A proline sits between two cysteines in a short loop of the target, a CPXCG motif-containing cysteine-rich protein from Gammaproteobacteria. That loop and its flanking strands formed the heart of the site for an antibody Fv. All structures and binding outcomes here were estimated by computation, and none was measured.

Target sequence: MDSQSESFDGYLKEKDIECPNCGEIISIIIDQTIKIQEYTEDCSVCCQAMIIRVNLDDEFNQLSISNETDPF

Starting Fv: VH: QVQLVQSGAEVKKPGASVKVSCKASGYISTNYGIHWVRQAPGQRLEWMGWINPSSGNTRYSQKFQDRVTITRDTSTTTAYMELSSLRSEDTAVYYCALGILNSDIGTPYIWGQGTMVTVSS VL: DIVMTQSPDSLAVSLGERATINCKSSQSVVYSPSGNNYLAWYQQKPGQPPNLLIYWASTRASGVPDRFSGSGSGTDFTLTISSLQAEDVAVYYCHQYLSYPRTFGGGTKVEIK

The two are predicted to dock like this:
Amino acid sequence: MDSQSESFDGYLKEKDIECPNCGEIISIIIDQTIKIQEYTEDCSVCCQAMIIRVNLDDEFNQLSISNETDPF
Amino acid sequence: QVQLVQSGAEVKKPGASVKVSCKASGYISTNYGIHWVRQAPGQRLEWMGWINPSSGNTRYSQKFQDRVTITRDTSTTTAYMELSSLRSEDTAVYYCALGILNSDIGTPYIWGQGTMVTVSS
Amino acid sequence: DIVMTQSPDSLAVSLGERATINCKSSQSVVYSPSGNNYLAWYQQKPGQPPNLLIYWASTRASGVPDRFSGSGSGTDFTLTISSLQAEDVAVYYCHQYLSYPRTFGGGTKVEIK
Repeated sequence: MDSQSESFDGYLKEKDIECPNCGEIISIIIDQTIKIQEYTEDCSVCCQAMIIRVNLDDEFNQLSISNETDPF
Repeated sequence: QVQLVQSGAEVKKPGASVKVSCKASGYISTNYGIHWVRQAPGQRLEWMGWINPSSGNTRYSQKFQDRVTITRDTSTTTAYMELSSLRSEDTAVYYCALGILNSDIGTPYIWGQGTMVTVSS
Repeated sequence: DIVMTQSPDSLAVSLGERATINCKSSQSVVYSPSGNNYLAWYQQKPGQPPNLLIYWASTRASGVPDRFSGSGSGTDFTLTISSLQAEDVAVYYCHQYLSYPRTFGGGTKVEIK
């Protein structure tokens, strides 16, 4: 494995999540070459916005999925 | 580490309502859902609904949708399940259960102790 | 609704022997984009809430002894207890968590023969 915590494909990791709005299982793709990210993605089922927060340097909480207005 | 503590047993008459509480204690560092599941004596577990305590968003089993309301109080980290128009068939143990939204496990893995609700004439 | 059917309804097994429990779902519990099986196994002892044993069909939850294993995919799943212990007397439930409403099997009661 290289010096990054990457999957076999090197930089993209597919992750199943539960939508915080509707509870449905959906897939997102995380670019593991970027250690800290925050972006909005629409749920493919309910179409509501989700805030995706990635922090690969966080030992306990590398991925956080929240509602658009959630103060999380 | 995280524990779910439910309110005590209840005895109700047909037609009444019951509201069961589920208090989360301990630290939860990520988004989670609270599920409500019941079990009538000698029968299988039956999923009733779910709440995201952060947003208050809910999802109900169609079977219970007309009679169940799931709510929460963020200041006390407590979820509530209210079932109205009770019938004798609603006699069951009612559980709350916690699952993490990021699907590492995906299924509830922390369960409350259960609340027995008895509906009798 | 995805119907979960377990067999047998009850099972008596001698201490140290293998117990095998089957679960069939009426529809696939695979999430197609990832290939993950959204199938769990729970153990429930009298007077206690369910306890998670297996998730994703074959992954043992933290603290679960190695004698518990899950296998199968799609619609057909098996829980195996390789060497039954006295503390394994319980009712075992399979559970699908792919689709709403979430559903459970009817349970399999495991007893000492």

Numbering is sequential along each chain, with antibody residues marked heavy-chain or light-chain and all others belonging to the target. Initially, the light chain surrounded Asp16 and Ile25, while the heavy chain covered the loop from Pro20 to Gly23. This Fv was the first working design, replaced only when a trial improved on it.

The first trial paired heavy-chain N31S and N57H. The former asparagine had grazed Ile65, Ser66 and Asp70, and the latter had hydrogen-bonded to the Asn21 backbone. Computed binding stayed about level, so neither substitution was kept. Serine bonded to Ser64 and Ile65, and histidine to Asn21 and Asn67, but a lost contact with Cys22 may have offset these gains.

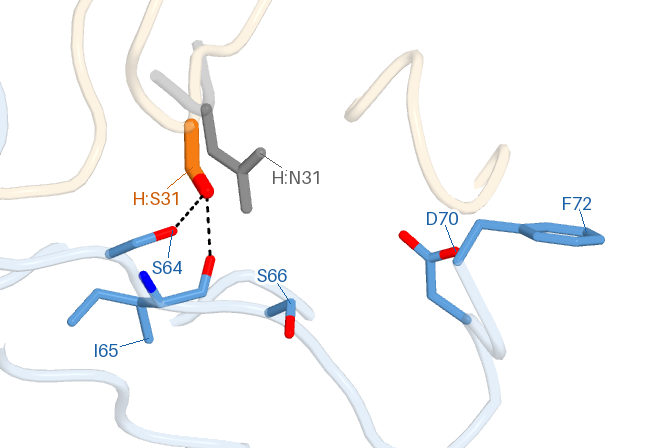
Heavy-chain N31S near Ser64 and Ile65, with the old side chain gray, the new one orange and target residues blue. Each close-up shows one of several predicted models, with close polar atoms joined by dashes; the text counts only contacts that most of the models share.

Trial 2 combined heavy-chain S54K, at a serine skimming Asp70, with light-chain Y100E, at a tyrosine that lay against Gly23 and Glu24 and hydrogen-bonded to the Gly23 backbone. Predicted binding was far weaker. No reliable pose emerged, though a glutamate beside Glu24 could plausibly cause repulsion.

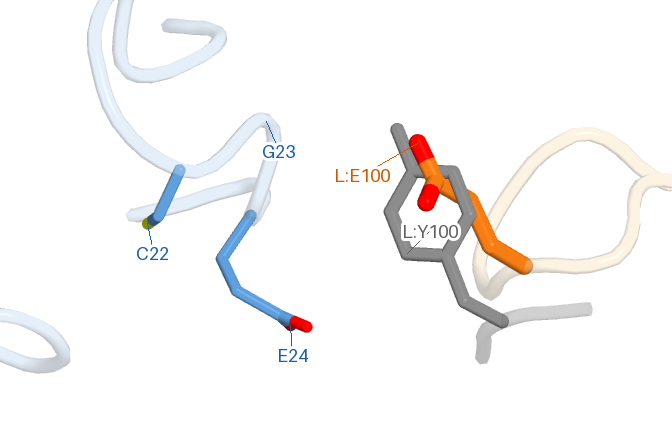
Light-chain Y100E beside Cys22, Gly23 and Glu24.

Next came heavy-chain G106N and light-chain Y38R. The glycine had just reached Glu18, while the tyrosine had hydrogen-bonded to Asp16 and rested against it and Ile25. Computed binding fell sharply. The complex could not be placed with confidence; perhaps arginine's attraction to aspartate could not replace the ring's fit.

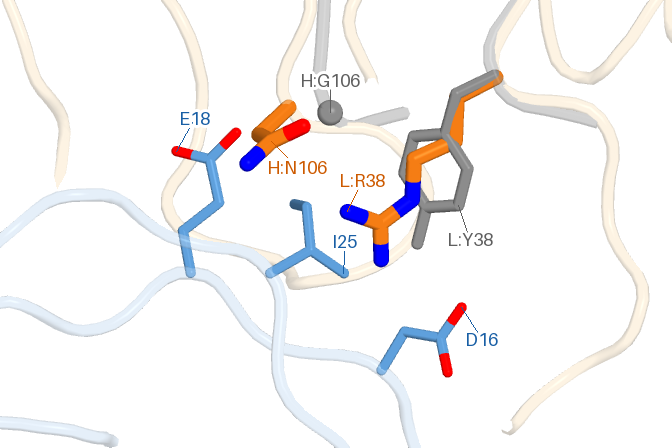
Light-chain Y38R and heavy-chain G106N laid onto the earlier pose, with Asp16, Glu18 and Ile25.

In trial 4, heavy-chain T30R and N57F replaced a threonine brushing Leu63 and Phe72 and the asparagine bonded to Asn21. The modelled interaction hardly changed. Arginine stayed peripheral, and phenylalanine leaned on Asn21 and Cys22, apparently trading a hydrogen bond for comparable packing.

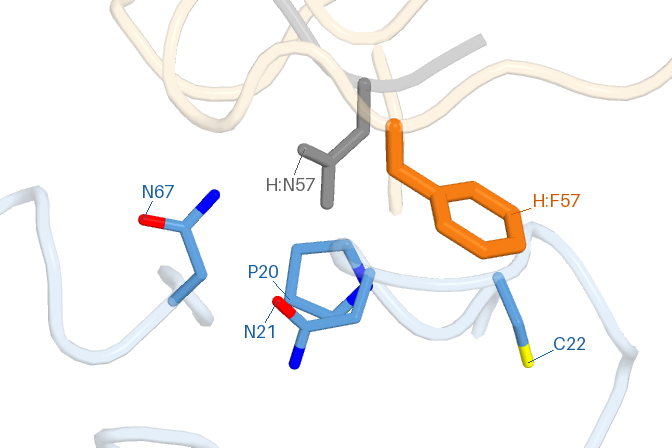
Heavy-chain N57F near Asn21 and Cys22.

Light-chain Y100P, made alone, removed the tyrosine lying over Gly23 and Glu24. Predicted binding was weaker. The pose was uncertain, but proline offers neither an aromatic ring nor a hydroxyl, and it may also have distorted the loop.

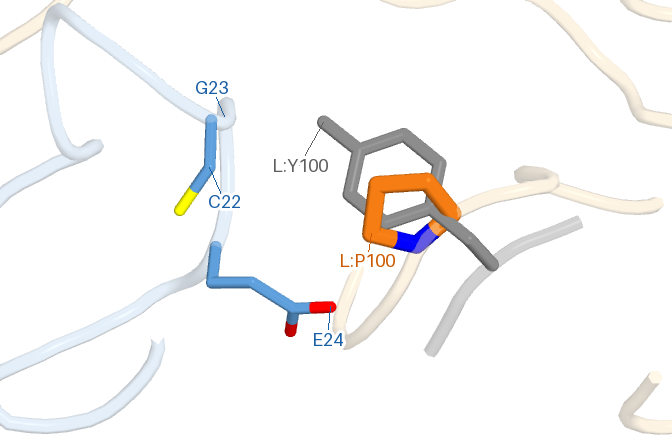
Light-chain Y100P beside Cys22, Gly23 and Glu24.

Trial 6 introduced heavy-chain L101R and G106L, where leucine had packed against Glu18 and Pro20 and glycine had scarcely met Glu18. The modelled interaction became much stronger, and this became the working design. Arginine retained the packing and formed a backbone-to-backbone hydrogen bond with Glu18. The new leucine covered Asp16, Ile17 and Ile25, probably filling space that glycine had left empty. Glu18 also exchanged its salt bridge to light-chain Arg102 for contacts with heavy-chain Trp50.

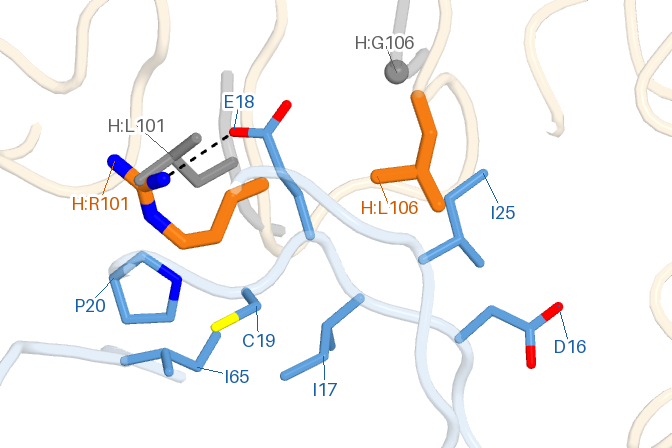
Heavy-chain L101R and G106L with Asp16, Ile17, Glu18, Pro20 and Ile25.

Light-chain Y38W and R102Y followed, altering the tyrosine on Asp16 and Ile25 and an arginine now only grazing Gly23 and Ile25. Computed binding dropped steeply. There was no dependable pose to inspect, although tryptophan may have been too bulky to reproduce the tyrosine's bond to Asp16.

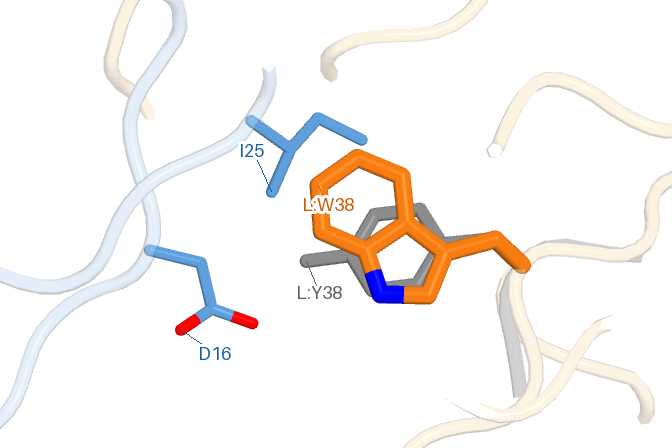
Light-chain Y38W laid onto the earlier pose, beside Asp16 and Ile25.

Trial 8 made heavy-chain Y27F, at a residue without lasting target contact, and heavy-chain R101Y, at the arginine on Glu18 and Pro20. Predicted binding was about the same, and the working design stood. Phenylalanine made no steady contact and the new tyrosine merely brushed Asn61, suggesting that the arginine was not essential.

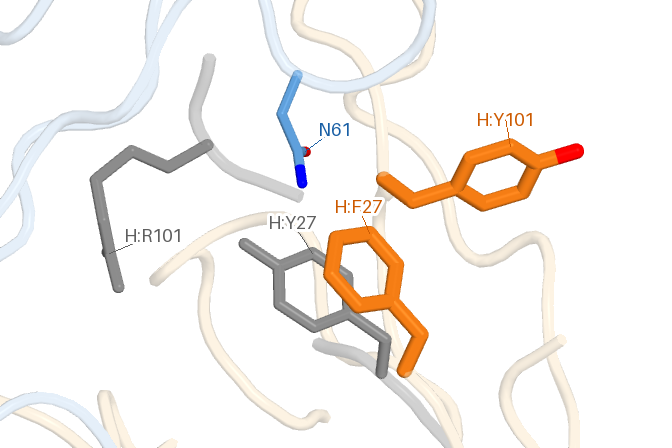
Heavy-chain R101Y and Y27F with Asn61, the old binder laid onto the new pose.

In trial 9, light-chain P33R changed a proline at the edge of Glu14 and Ser27, while light-chain Y100P again took the tyrosine off Gly23 and Glu24. Computed binding went down. Arginine formed a salt bridge with Glu14, but the new proline touched only Glu24. The added charge pair seemingly could not make up for the tyrosine.

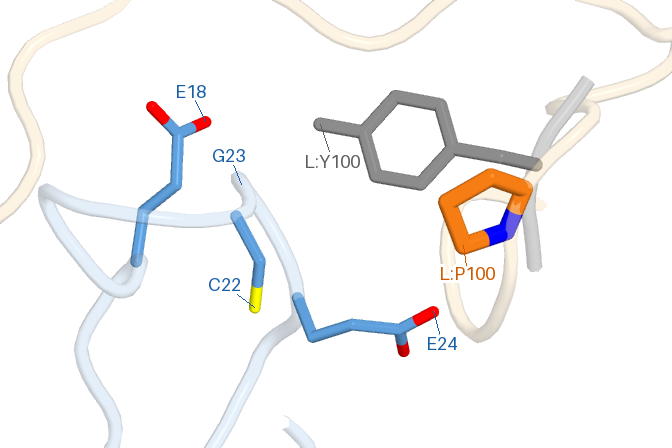
Light-chain Y100P with Glu18, Gly23 and Glu24.

Heavy-chain S103I and L106T then replaced a serine lightly touching Lys15 and Asp16 and the leucine spanning Asp16, Ile17 and Ile25. The modelled interaction weakened. Isoleucine barely reached Lys15, and threonine packed only against Glu18, probably being too short and polar to cover the target's isoleucines.

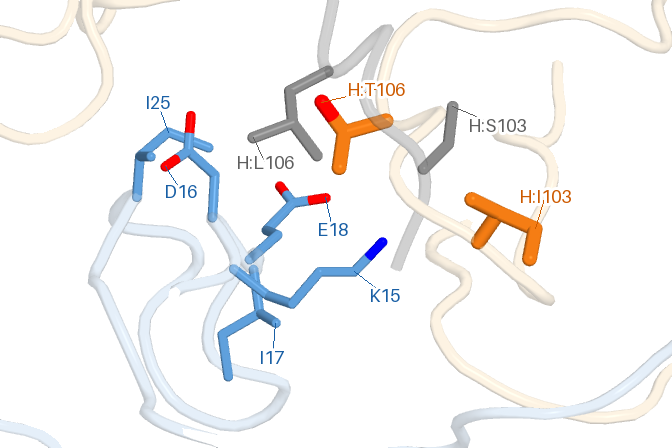
Heavy-chain L106T and S103I near Lys15, Ile17, Glu18 and Ile25.

Trial 11 paired heavy-chain N52G, at an asparagine bonded to the Pro20 backbone, with heavy-chain L106I at that same leucine. Computed binding held roughly steady, and neither was adopted. Isoleucine contacted Ile17, Glu18 and Ile25, consistent with a need for nonpolar bulk. Heavy-chain Pro53 settled against Pro20, perhaps compensating for the missing hydrogen bond.

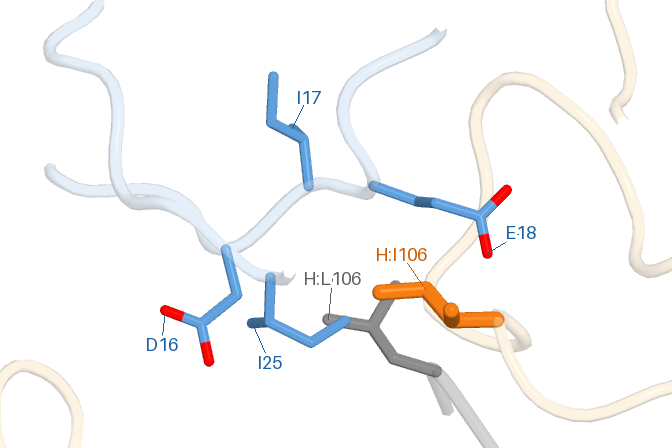
Heavy-chain L106I beside Ile17, Glu18 and Ile25.

Heavy-chain I100R, a single substitution, changed an isoleucine that had no persistent contact with the target. Predicted binding was stronger, and the arginine joined the working design. It made no steady contact either, so the contacts do not explain the gain.

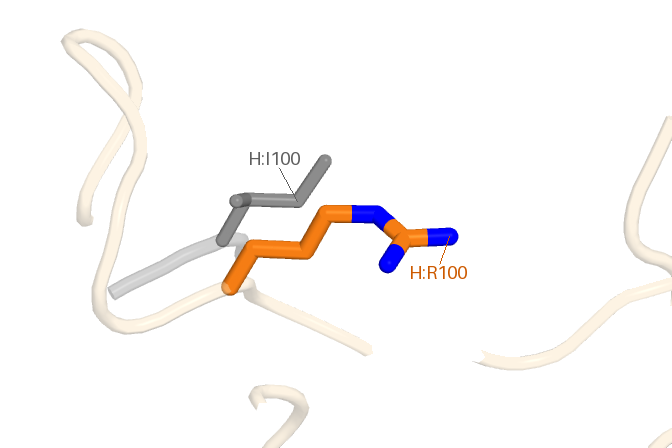
Heavy-chain I100R, with no target residue close enough to draw.

Trial 13 restored two starting residues through heavy-chain R101L and L106G. By then the arginine touched Glu18, Pro20 and Ile65, with a salt bridge to Glu18, and the leucine still covered Asp16, Ile17 and Ile25. Computed binding went far down. The backbone bond to Glu18 survived, but the salt bridge and the cover over both isoleucines vanished. Since replacing the arginine had been tolerated earlier, losing the leucine seems the likelier cause.

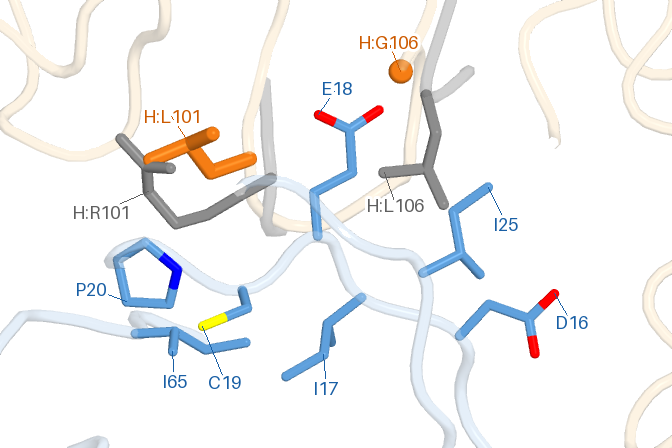
Heavy-chain R101L and L106G with Ile17, Glu18, Pro20 and Ile25.

Heavy-chain S54A and L106P altered the serine skirting Asp70 and Pro71 and, again, the leucine over Ile17 and Ile25. The modelled interaction became much weaker. Neither new residue held a target contact, and heavy-chain Asn31 lost its bonds to Ser64 and Ile65. Proline may have reshaped the loop as well as removing its packing.

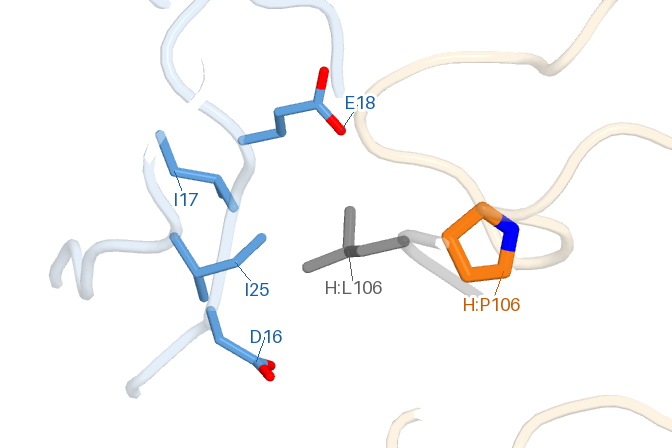
Heavy-chain L106P near Asp16, Ile17, Glu18 and Ile25.

Trial 15 combined heavy-chain G33R, at a glycine just within reach of Glu18, with light-chain Y38R, at the tyrosine on Asp16 and Ile25. Predicted binding was far weaker. No trustworthy pose resulted. Every replacement of this tyrosine had accompanied a large loss, which suggests it mattered, though it was never changed alone.

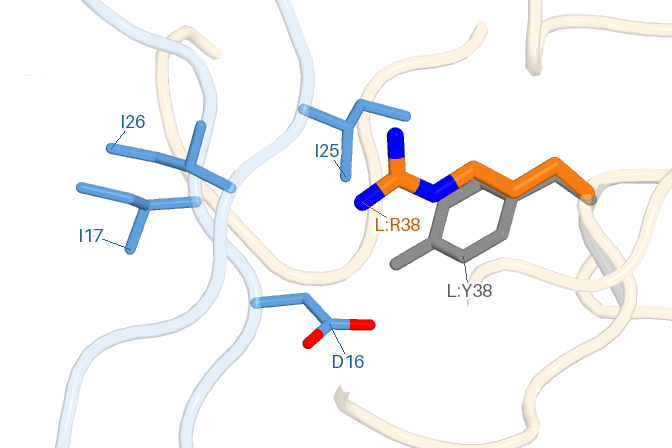
Light-chain Y38R laid onto the earlier pose, near Asp16 and Ile25.

Light-chain Y31W replaced a tyrosine that lay across Asp16, Ile25, Ile26 and Ser27 and hydrogen-bonded to the Ser27 backbone. This one substitution sent computed binding sharply down. Tryptophan bonded to Ser27 but packed only against Ile26, so the larger ring apparently could not sit where tyrosine had.

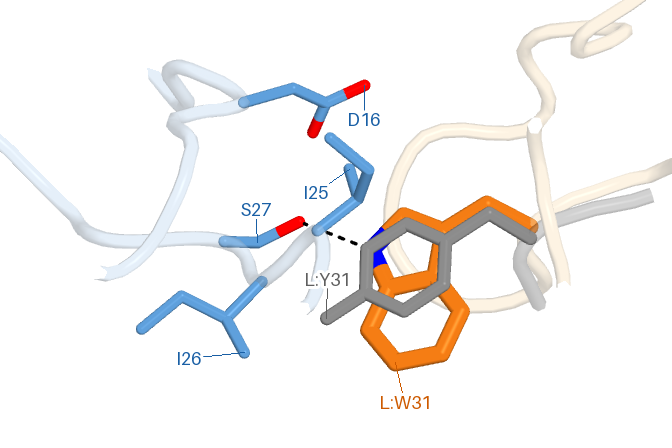
Light-chain Y31W with Asp16, Ile25, Ile26 and Ser27.

Trial 17 made heavy-chain G33F and S54I, where glycine had grazed Glu18 and serine had skimmed Asp70 and Pro71. Computed binding went up, and both were kept. Phenylalanine lay against Glu18, Pro20 and Gly23, and isoleucine against Asp70 and Pro71. Glu18 left heavy-chain Trp50 and regained its salt bridge to light-chain Arg102. Both side chains probably filled loose space, though their contributions cannot be separated.

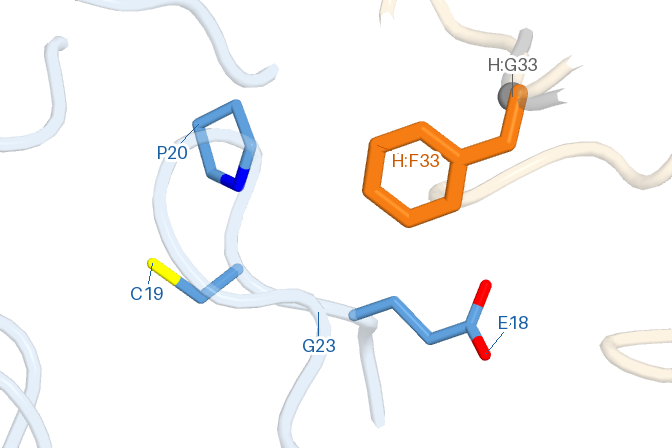
Heavy-chain G33F beside Glu18, Pro20 and Gly23.

That design was the best overall, carrying heavy-chain G33F, S54I, I100R, L101R and G106L with an unchanged light chain. Its predicted binding was far stronger than at the start, and its interface was modelled with confidence.

Final Fv: VH: QVQLVQSGAEVKKPGASVKVSCKASGYISTNYFIHWVRQAPGQRLEWMGWINPISGNTRYSQKFQDRVTITRDTSTTTAYMELSSLRSEDTAVYYCALGRRNSDILTPYIWGQGTMVTVSS VL: DIVMTQSPDSLAVSLGERATINCKSSQSVVYSPSGNNYLAWYQQKPGQPPNLLIYWASTRASGVPDRFSGSGSGTDFTLTISSLQAEDVAVYYCHQYLSYPRTFGGGTKVEIK

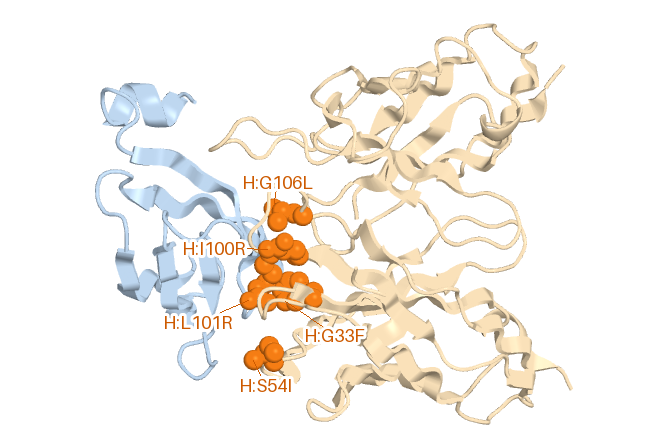
The final complex, with the target pale blue, the binder pale orange and side chains that differ from the start as orange spheres.

Against this target, the predictions favor keeping light-chain Tyr31, Tyr38 and Tyr100, which combine ring packing with hydrogen bonds to Ser27, Asp16 and Gly23, respectively. At heavy-chain position 106 they favor leucine or isoleucine, reaching toward Ile17. Phenylalanine at heavy-chain 33 and isoleucine at heavy-chain 54 helped as a pair, and arginine at heavy-chain 100 helped for unclear reasons. The best model also matched charges, with heavy-chain Arg59 on Glu24, heavy-chain Asp104 on Lys15 and light-chain Arg102 on Glu18, although no trial isolated those pairs.

Heavy-chain positions 31, 52, 57 and 101 appeared more forgiving. The predictions argue against glycine, threonine or proline at heavy-chain 106, and against exchanging those light-chain tyrosines for the charged residues, proline or tryptophan tried there.